The target is a YopX protein domain-containing protein from Bacillaceae.

Target sequence: MIRKGTYAKYNGKEYRFVDLDDGTVNLVSHNSEENGFIHYDNDIYIKHVNVDTLEETYIINPYAKYKGEIFGVSNAEDGKVLLATSDAELGESFQFNLVDKYFYSKKVDLIEVEIIEDILPYSID

Starting nanobody, numbered sequentially along the chain: QVQLVESGGGLVQAGGSLRLSCAASGRSFRLYDFGWFRQAPGKERDIVAAISDNGFIIYYADSVKGRFTISRDNAKNTVYLQMNSLKPEDTAVYYCNATFKVYDELTVITSWGQGTQVTVSS

Here is the predicted structure of the unmutated complex.
Amino acid sequence: MIRKGTYAKYNGKEYRFVDLDDGTVNLVSHNSEENGFIHYDNDIYIKHVNVDTLEETYIINPYAKYKGEIFGVSNAEDGKVLLATSDAELGESFQFNLVDKYFYSKKVDLIEVEIIEDILPYSID
Amino acid sequence: QVQLVESGGGLVQAGGSLRLSCAASGRSFRLYDFGWFRQAPGKERDIVAAISDNGFIIYYADSVKGRFTISRDNAKNTVYLQMNSLKPEDTAVYYCNATFKVYDELTVITSWGQGTQVTVSS
């Protein structure tokens, strides 16, 4: 749902990946039926490939625009997202919950937000 | 992996200020959550402050809240800890920590710096 972290294009399709720092990566999928992917844990499947097979590599940093303001955003259950801020005035004025005395968060439906993605090149050797 | 180098420690009088820096090198700084930890002689290493990869989640230990400020500068690949109103109890080796979660957060990649000494005299 929310895209965050390192991504690559491989055989024309986008995958999240983990850089192993040895000229290889693990592509990550949740589709048990993709060719060459093997079960890792839970619903996660991985495919070990050389960096030379990757067409593009980039970082995605997501943000949410909610009622005219920008928040940190992450996945939550049941079609919802979790908004976060450490700005107390903003958190209180938007009726966010204080978590661990330090930051404010709120679960909202995905349809209530506009997701903005900051996409940056990722240098892979 | 990211390599971390702390600087800015030293000897300071109680009530003084210091600014610690953690310079990060290697792969993409923006992927990492960062934290400052400290270890006083004979004690466990304790968290002082932390900042998320996008900067929206910030944590402070109760003992430093209101006196210390963590920040990150993505253009300089550096994390800072501004320490004000220092007390002798803040004397410790301060460590920078970077974490990056992968495989739907099942695995955490962790890096530590070598530390910088802060000594606060009475």
């Amino acid at each position: 749902m929310i895209r965050k972290g390192t991504y690559a294009k491989y055989n024309g399709k986008e995958y999240r990946f983990v850089d192993l720092d040895d000229g290889t990566v693990n592509l990550v999928s949740h589709n048990s039926e993709e060719n060459g992917f093997i079960h890792y844990d839970n619903d996660i499947y991985i495919k070990h490939v050389n960096v030379d097979t990757l067409e593009e590599t980039y970082i995605i940093n997501p943000y949410a625009k909610y009622k005219g303001e920008i928040f940190g955003v992450s996945n939550a259950e049941d079609g919802k997202v979790l908004l976060a801020t450490s700005d107390a005035e903003l958190g209180e004025s938007f009726q966010f919950n204080l978590v661990d005395k330090y930051f404010y968060s709120k679960k909202v439906d995905l349809i209530e937000v506009e997701i903005i993605e900051d996409i940056l090149p990722y240098s892979i050797d | 992996q990211v390599q971390l180098v702390e600087s800015g420690g030293g000897l300071v009088q109680a009530g003084g200020s210091l600014r610690l820096s953690c310079a990060a090198s290697g792969r993409s700084f923006r992927l990492y959550d960062f934290g400052w930890f400290r270890q006083a002689p004979g004690k466990e290493r304790d968290i002082v402050a932390a900042i998320s990869d996008n900067g929206f989640i910030i944590y402070y230990a109760d003992s430093v809240k209101g006196r210390f400020t963590i920040s990150r500068d993505n253009a300089k690949n550096t994390v800072y800890l501004q320490m004000n109103s220092l007390k002798p109890e803040d004397t410790a080796v301060y460590y920078c920590n970077a974490t990056f979660k992968v495989y739907d957060e099942l695995t955490v990649i962790t890096s530590w710096g070598q530390g910088t000494q802060v000594t606060v005299s009475s």

All structures and effects on binding here are computed estimates, and none has been tested by experiment.

Q: Is the Y59S variant predicted to improve on the parent, our starting nanobody?

A: No, the two are roughly equal. Y59, in the binder's CDR2, only grazes target Y102, and serine keeps no lasting contact. The ring seems to contribute little in this parent, which stays unchanged.

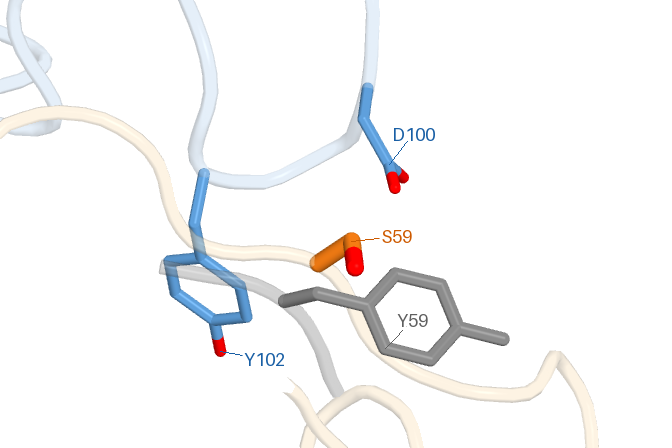
Y59S near target D100 and Y102, with the old side chain in gray, the new one in orange and target residues in blue. Only one of the repeated predictions is pictured each time, with dashes for its possible hydrogen bonds; a bond that most other predictions lack is treated as absent in the text.

Q: If the Y59Q variant were made, would it be expected to lose grip on the target?

A: No, its predicted grip stays about the same. Glutamine trades the light touch on target Y102 for equally light ones on target D100 and F103. One marginal contact appears to be as good as another, and Y59 stays.

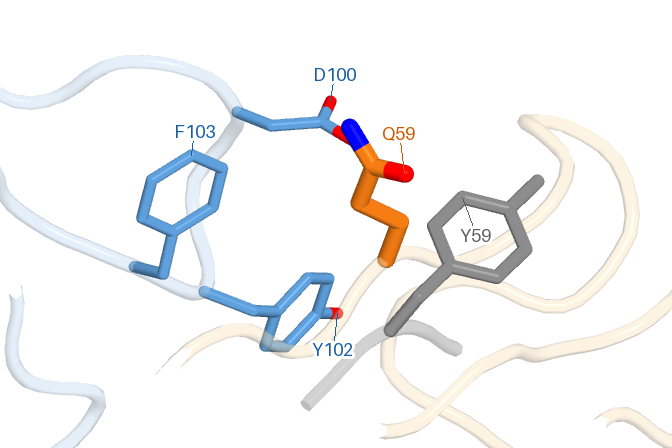
Y59Q with target D100, Y102 and F103.

Q: Does the Y103S variant bind more tightly or more loosely than the parent in the model?

A: Far more loosely, by prediction. The binder's Y103, in CDR3, lies against target V18, N26, V28, Y40 and I46 and hydrogen bonds to N26. With serine, no reliable bound arrangement emerges. Such a short side chain presumably can neither cover this largely hydrophobic patch nor reach N26.

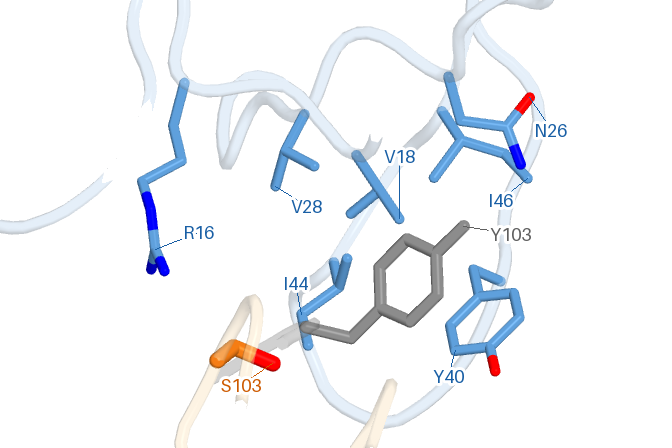
Y103S laid onto the parent's pose, with target R16, V18, N26, V28, Y40, I44 and I46.

Q: What happens to predicted affinity when I57V is introduced?

A: It rises. In CDR2, I57 rests against target A84 and F103, while valine, one methyl group smaller, keeps only F103. The binder's Y60 also stops packing against target Y102. Lost contacts do not explain a gain, though the smaller branched side chain may let the loop settle more comfortably. I57V is carried forward into the parent.

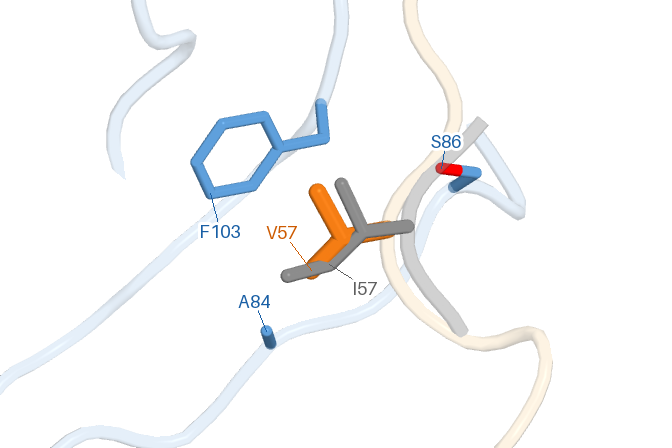
I57V with target A84, S86 and F103.

Q: Is N54L predicted to be an improvement on this new parent?

A: No, it is a large step backward. N54 in CDR2 just brushes target P62, G72 and V73, yet the leucine variant has no dependable placement on the target. Those faint contacts hardly account for it. Asparagine often supports tight turns, so leucine may distort the loop or crowd the target.

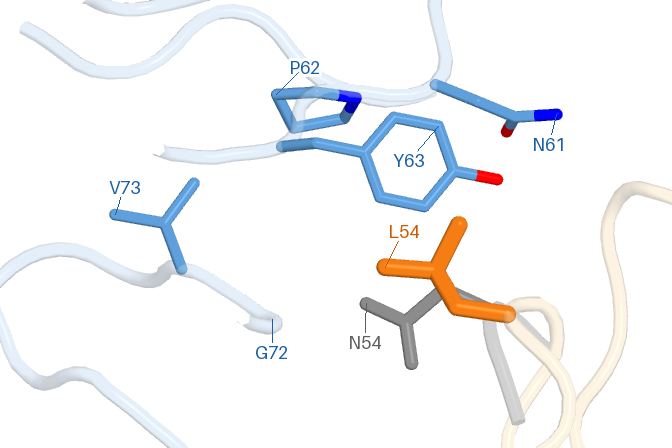
N54L laid onto the parent's pose, with target N61, P62, Y63, G72 and V73.

Q: Would the Y59H variant lose grip in the model?

A: Yes, its predicted grip loosens. In the present parent, the binder's Y59 packs against target Y102, whereas histidine only skims target D100. In the framework, D62 gains a salt bridge to target K101, but K65 loses its hydrogen bond to that residue's backbone and sits near its like charge. Y59 may matter more now than when serine and glutamine were tried, since it has real packing to lose.

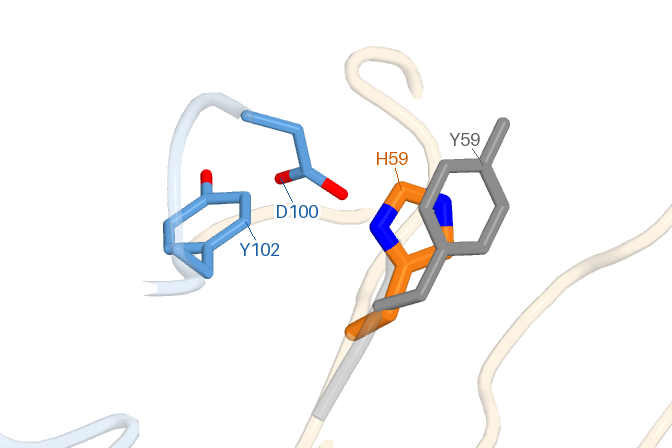
Y59H with target D100 and Y102.

Q: Is the D53N variant expected to bind more tightly or more loosely than the parent?

A: More loosely. D53 in CDR2 forms a salt bridge with target K4. Asparagine has nearly the same shape but no charge, and it hydrogen bonds to target N61 instead. The binder's K65 also loses its bond to the backbone of target K101. A neutral hydrogen bond seems a poor exchange for the charge pair.

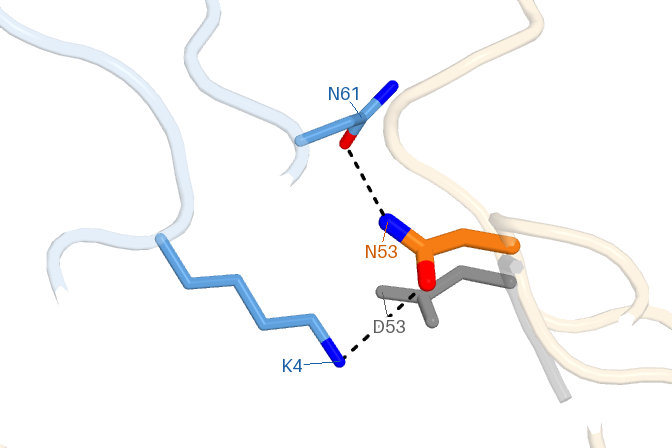
D53N with target K4 and N61.

Q: What does K101W in the binder do to predicted affinity?

A: It falls sharply. This CDR3 lysine makes only glancing contact with target R16, but with tryptophan the model finds no convincing complex. The contacts do not explain so large a loss. A bulky ring might change the shape of the loop that presents the binder's Y103.

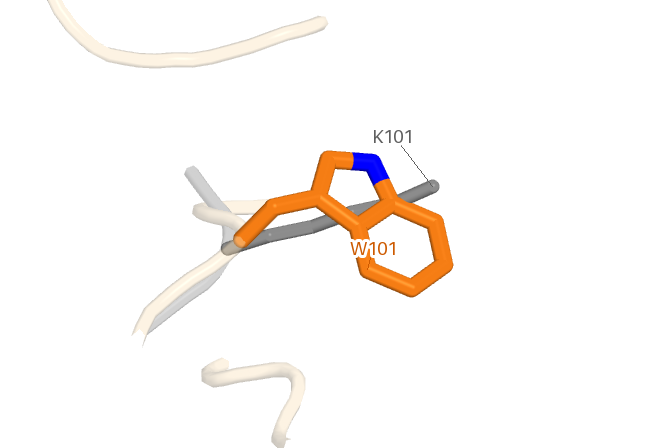
K101W, with no target residue close enough to be drawn.

Q: Does the F56N variant come out ahead of the parent in the prediction?

A: No, it falls far behind. F56 in CDR2 lies against target I70, F71 and G72, while its backbone hydrogen bonds to target S86. The asparagine variant cannot be placed with any certainty. A small polar amide probably cannot replace the ring on this nonpolar surface, and the backbone pairing may depend on that support.

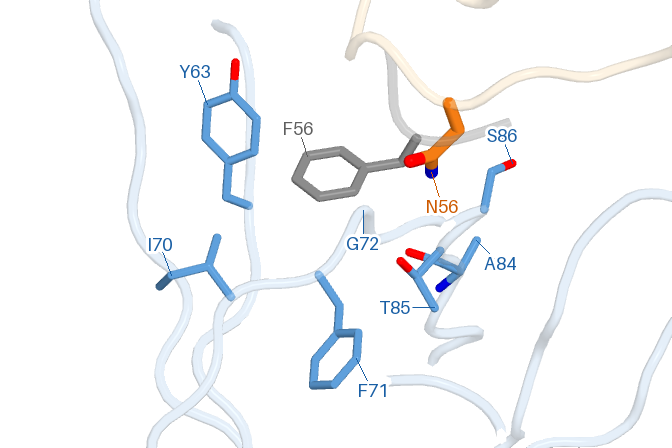
F56N laid onto the parent's pose, with target Y63, I70, F71, G72, A84, T85 and S86.

Q: If V108R were made, would the binder be expected to lose grip?

A: Yes, its predicted grip loosens greatly. V108 in CDR3 has no persistent contact with the target, yet arginine leaves the binding mode unresolved. No lost contact explains this. Valine may help hold the loop in shape, a job for which a long, charged side chain is poorly suited.

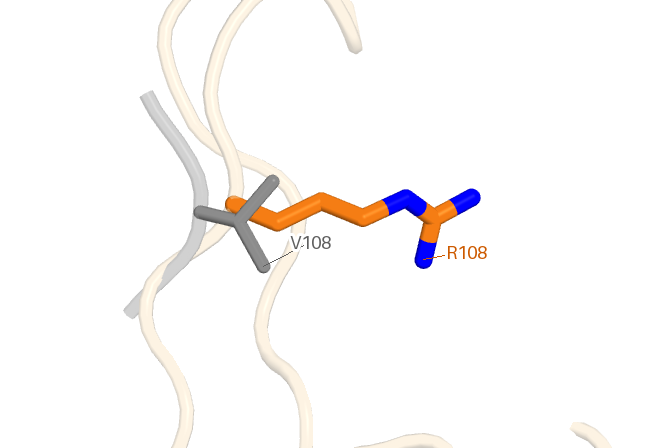
V108R, with no target residue near enough to be drawn.

Q: Does the model have F100M binding more tightly or more loosely than the parent?

A: More loosely. F100 in CDR3 lightly touches target T6 and R16, and methionine holds on to neither. Elsewhere, the binder's R27 and S28 gain contacts with target Y122, and its V102 backbone bonds to target R16. However, binder R30 loses its salt bridge to target D118, L31 leaves target I59, and D104 loses its hydrogen bond to target H30. These indirect losses appear to outweigh the gains.

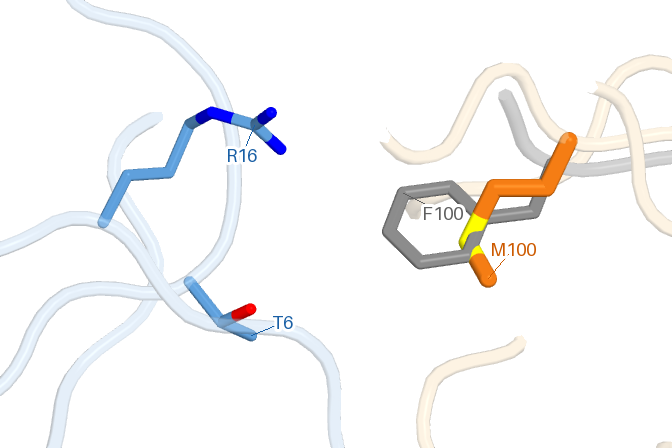
F100M with target T6 and R16.

Q: What happens to computed affinity when S28G is introduced?

A: It rises. Serine and glycine at this CDR1 position both just graze target I59 and Y122, so the changes lie elsewhere. The binder's R27 now packs against target Y122, its R30 backbone bonds to target N61, and its D62 rests against target K101, although K65 loses its bond to that lysine's backbone. Glycine's flexibility may let CDR1 seat its neighbors better. S28G joins I57V in the parent.

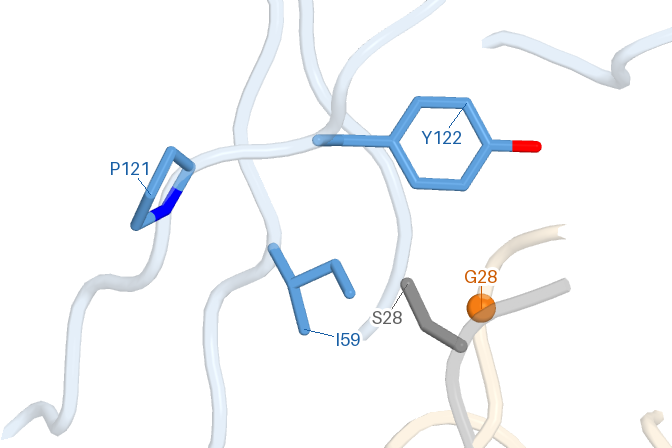
S28G with target I59, P121 and Y122.

Q: Is F100G predicted to improve on the updated parent?

A: No, it is a long step backward. The light contacts with target T6 and R16 disappear. The binder's T107 gains a hydrogen bond to target Y40, while its D62 stops packing against target K101. These shifts seem too small for the result, and removing the side chain may leave CDR3 too floppy.

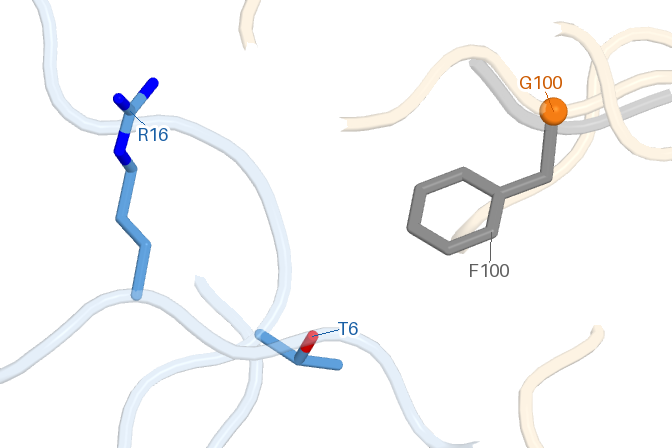
F100G with target T6 and R16.

Q: Would the F100K variant be expected to lose grip?

A: No, its predicted grip tightens. Lysine also gives up the light contacts with target T6 and R16 and makes no stable ones of its own. The binder's D104, however, gains a salt bridge to target R16, and T107 bonds to target Y40, while the R30 backbone lets go of target N61.

The T107 bond also appears with glycine, so the salt bridge is the likelier explanation. Length alone seems insufficient, given the result with methionine, and lysine's charge may help arrange the loop. F100K is carried forward.

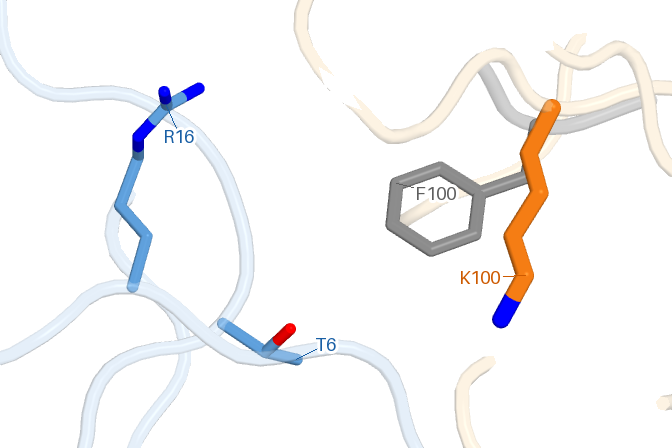
F100K with target T6 and R16.

Q: Is D53S predicted to bind more tightly or more loosely than this parent?

A: More loosely. The salt bridge from binder D53 to target K4 dwindles to a faint touch, and the binder's Y60 backbone loses its hydrogen bond to target Y102. Serine and asparagine are both polar and both fall short, which suggests that the negative charge is what counts.

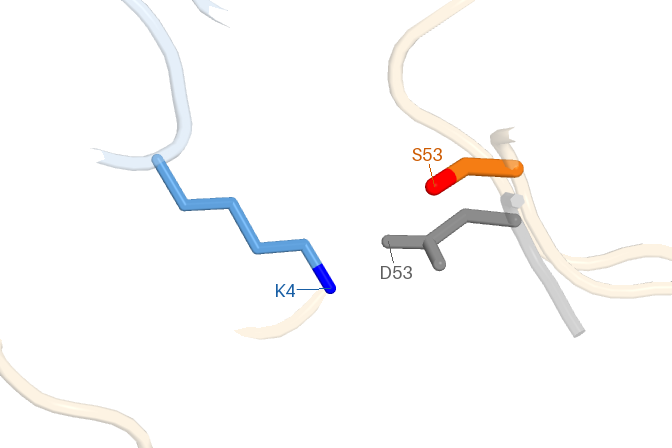
D53S with target K4.

Q: How does predicted affinity respond to Y103H?

A: It drops steeply, and no trustworthy complex is found. Histidine keeps an aromatic ring, but one that is smaller and more polar than tyrosine's. It probably covers target V18, V28, Y40 and I46 poorly and falls short of the hydrogen bond to target N26.

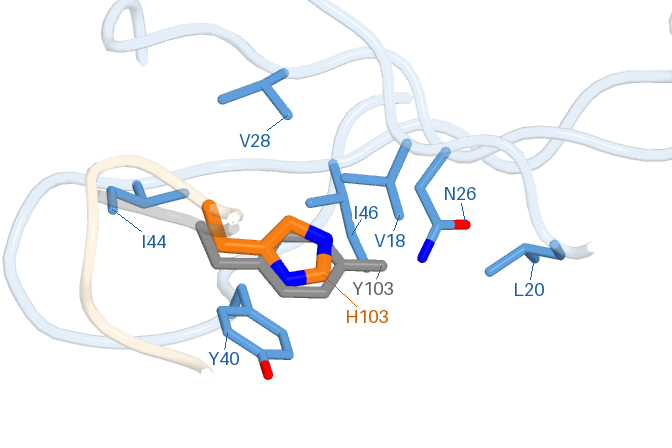
Y103H laid onto the parent's pose, with target V18, L20, N26, V28, Y40, I44 and I46.

Q: Is the L106H variant an improvement in the model?

A: No, it is a step backward. L106 in CDR3 nestles against target D41, N42 and I44, and histidine keeps none of this. The backbones of binder V102 and Y103 gain bonds to target R16, but D104 loses its salt bridge to R16 and its hydrogen bond to target H30. D104 also exchanges one nearby like charge, target D43, for another, D41. Leucine's nonpolar packing seems to hold this stretch in position.

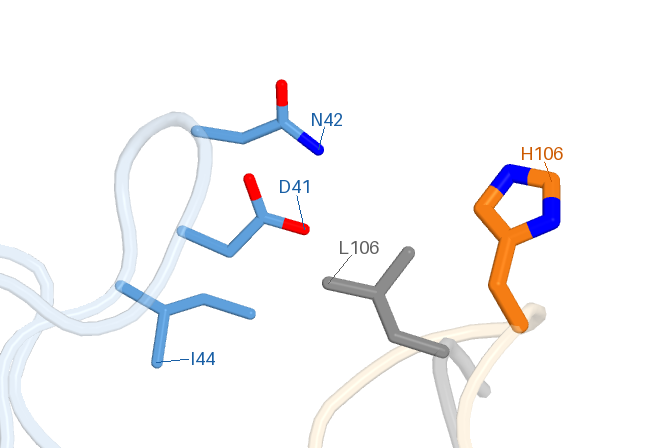
L106H with target D41, N42 and I44.

Q: If Y103F were made, would the binder be predicted to lose grip?

A: Yes, and by a wide margin, with no credible bound arrangement remaining. Phenylalanine keeps the ring that lies against target V18, V28, Y40 and I46, and lacks only the hydroxyl, the likely hydrogen bond partner of target N26. Together with serine and histidine, this suggests that the site needs both a full-sized ring and a polar tip at the right distance.

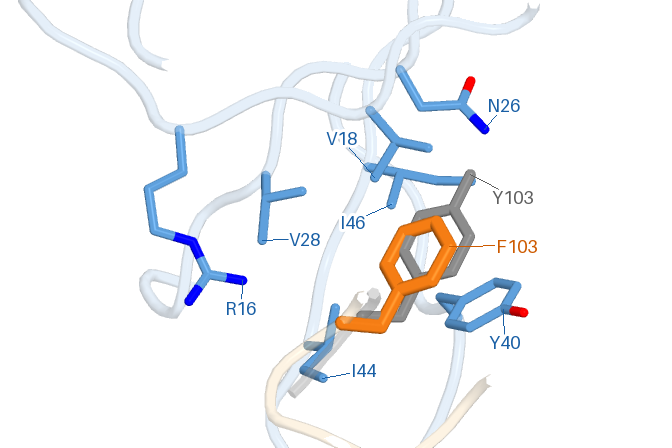
Y103F laid onto the parent's pose, with target R16, V18, N26, V28, Y40, I44 and I46.

The best design overall carries S28G, I57V and F100K. It is predicted to bind far better than the starting nanobody, and its interface is modeled with confidence.

Final sequence: QVQLVESGGGLVQAGGSLRLSCAASGRGFRLYDFGWFRQAPGKERDIVAAISDNGFVIYYADSVKGRFTISRDNAKNTVYLQMNSLKPEDTAVYYCNATKKVYDELTVITSWGQGTQVTVSS

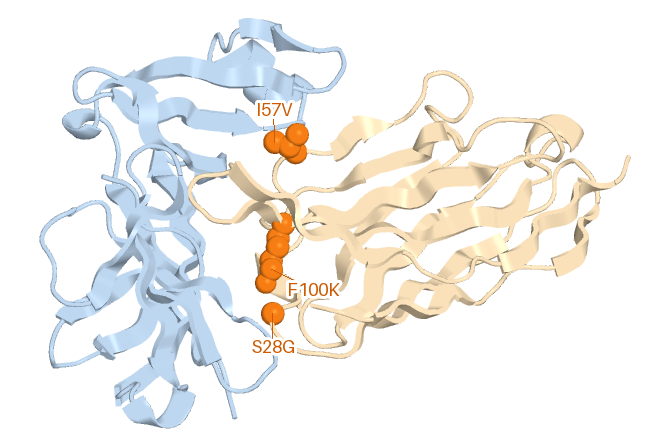
The whole final complex, with the target in pale blue, the binder in pale orange and the side chains that differ from the start as orange spheres.

What, then, does this target want from a binder? The predictions favor aromatic anchors: tyrosine at binder position 103, against the patch around target V18, N26 and Y40, and phenylalanine at 56, against target I70 to G72. Around them, they favor a negative charge at 53 for target K4, leucine at 106 beside target I44, valine at 57 against target F103, and tyrosine at 59 where it packs against target Y102. Binder R27 and R30 pair with target D19, D21 and D118, and binder D104 with target R16, though these positions are never varied.

Glycine at binder position 28 and lysine at 100 are favored too, apparently for how they arrange their neighbors. The predictions argue against shrinking either anchor, removing the Y103 hydroxyl, neutralizing D53, or placing histidine at 106 or glycine or methionine at 100. They also argue against the bulkier replacements tried at binder N54, K101 and V108, where a residue that hardly meets the target may still hold its loop in shape.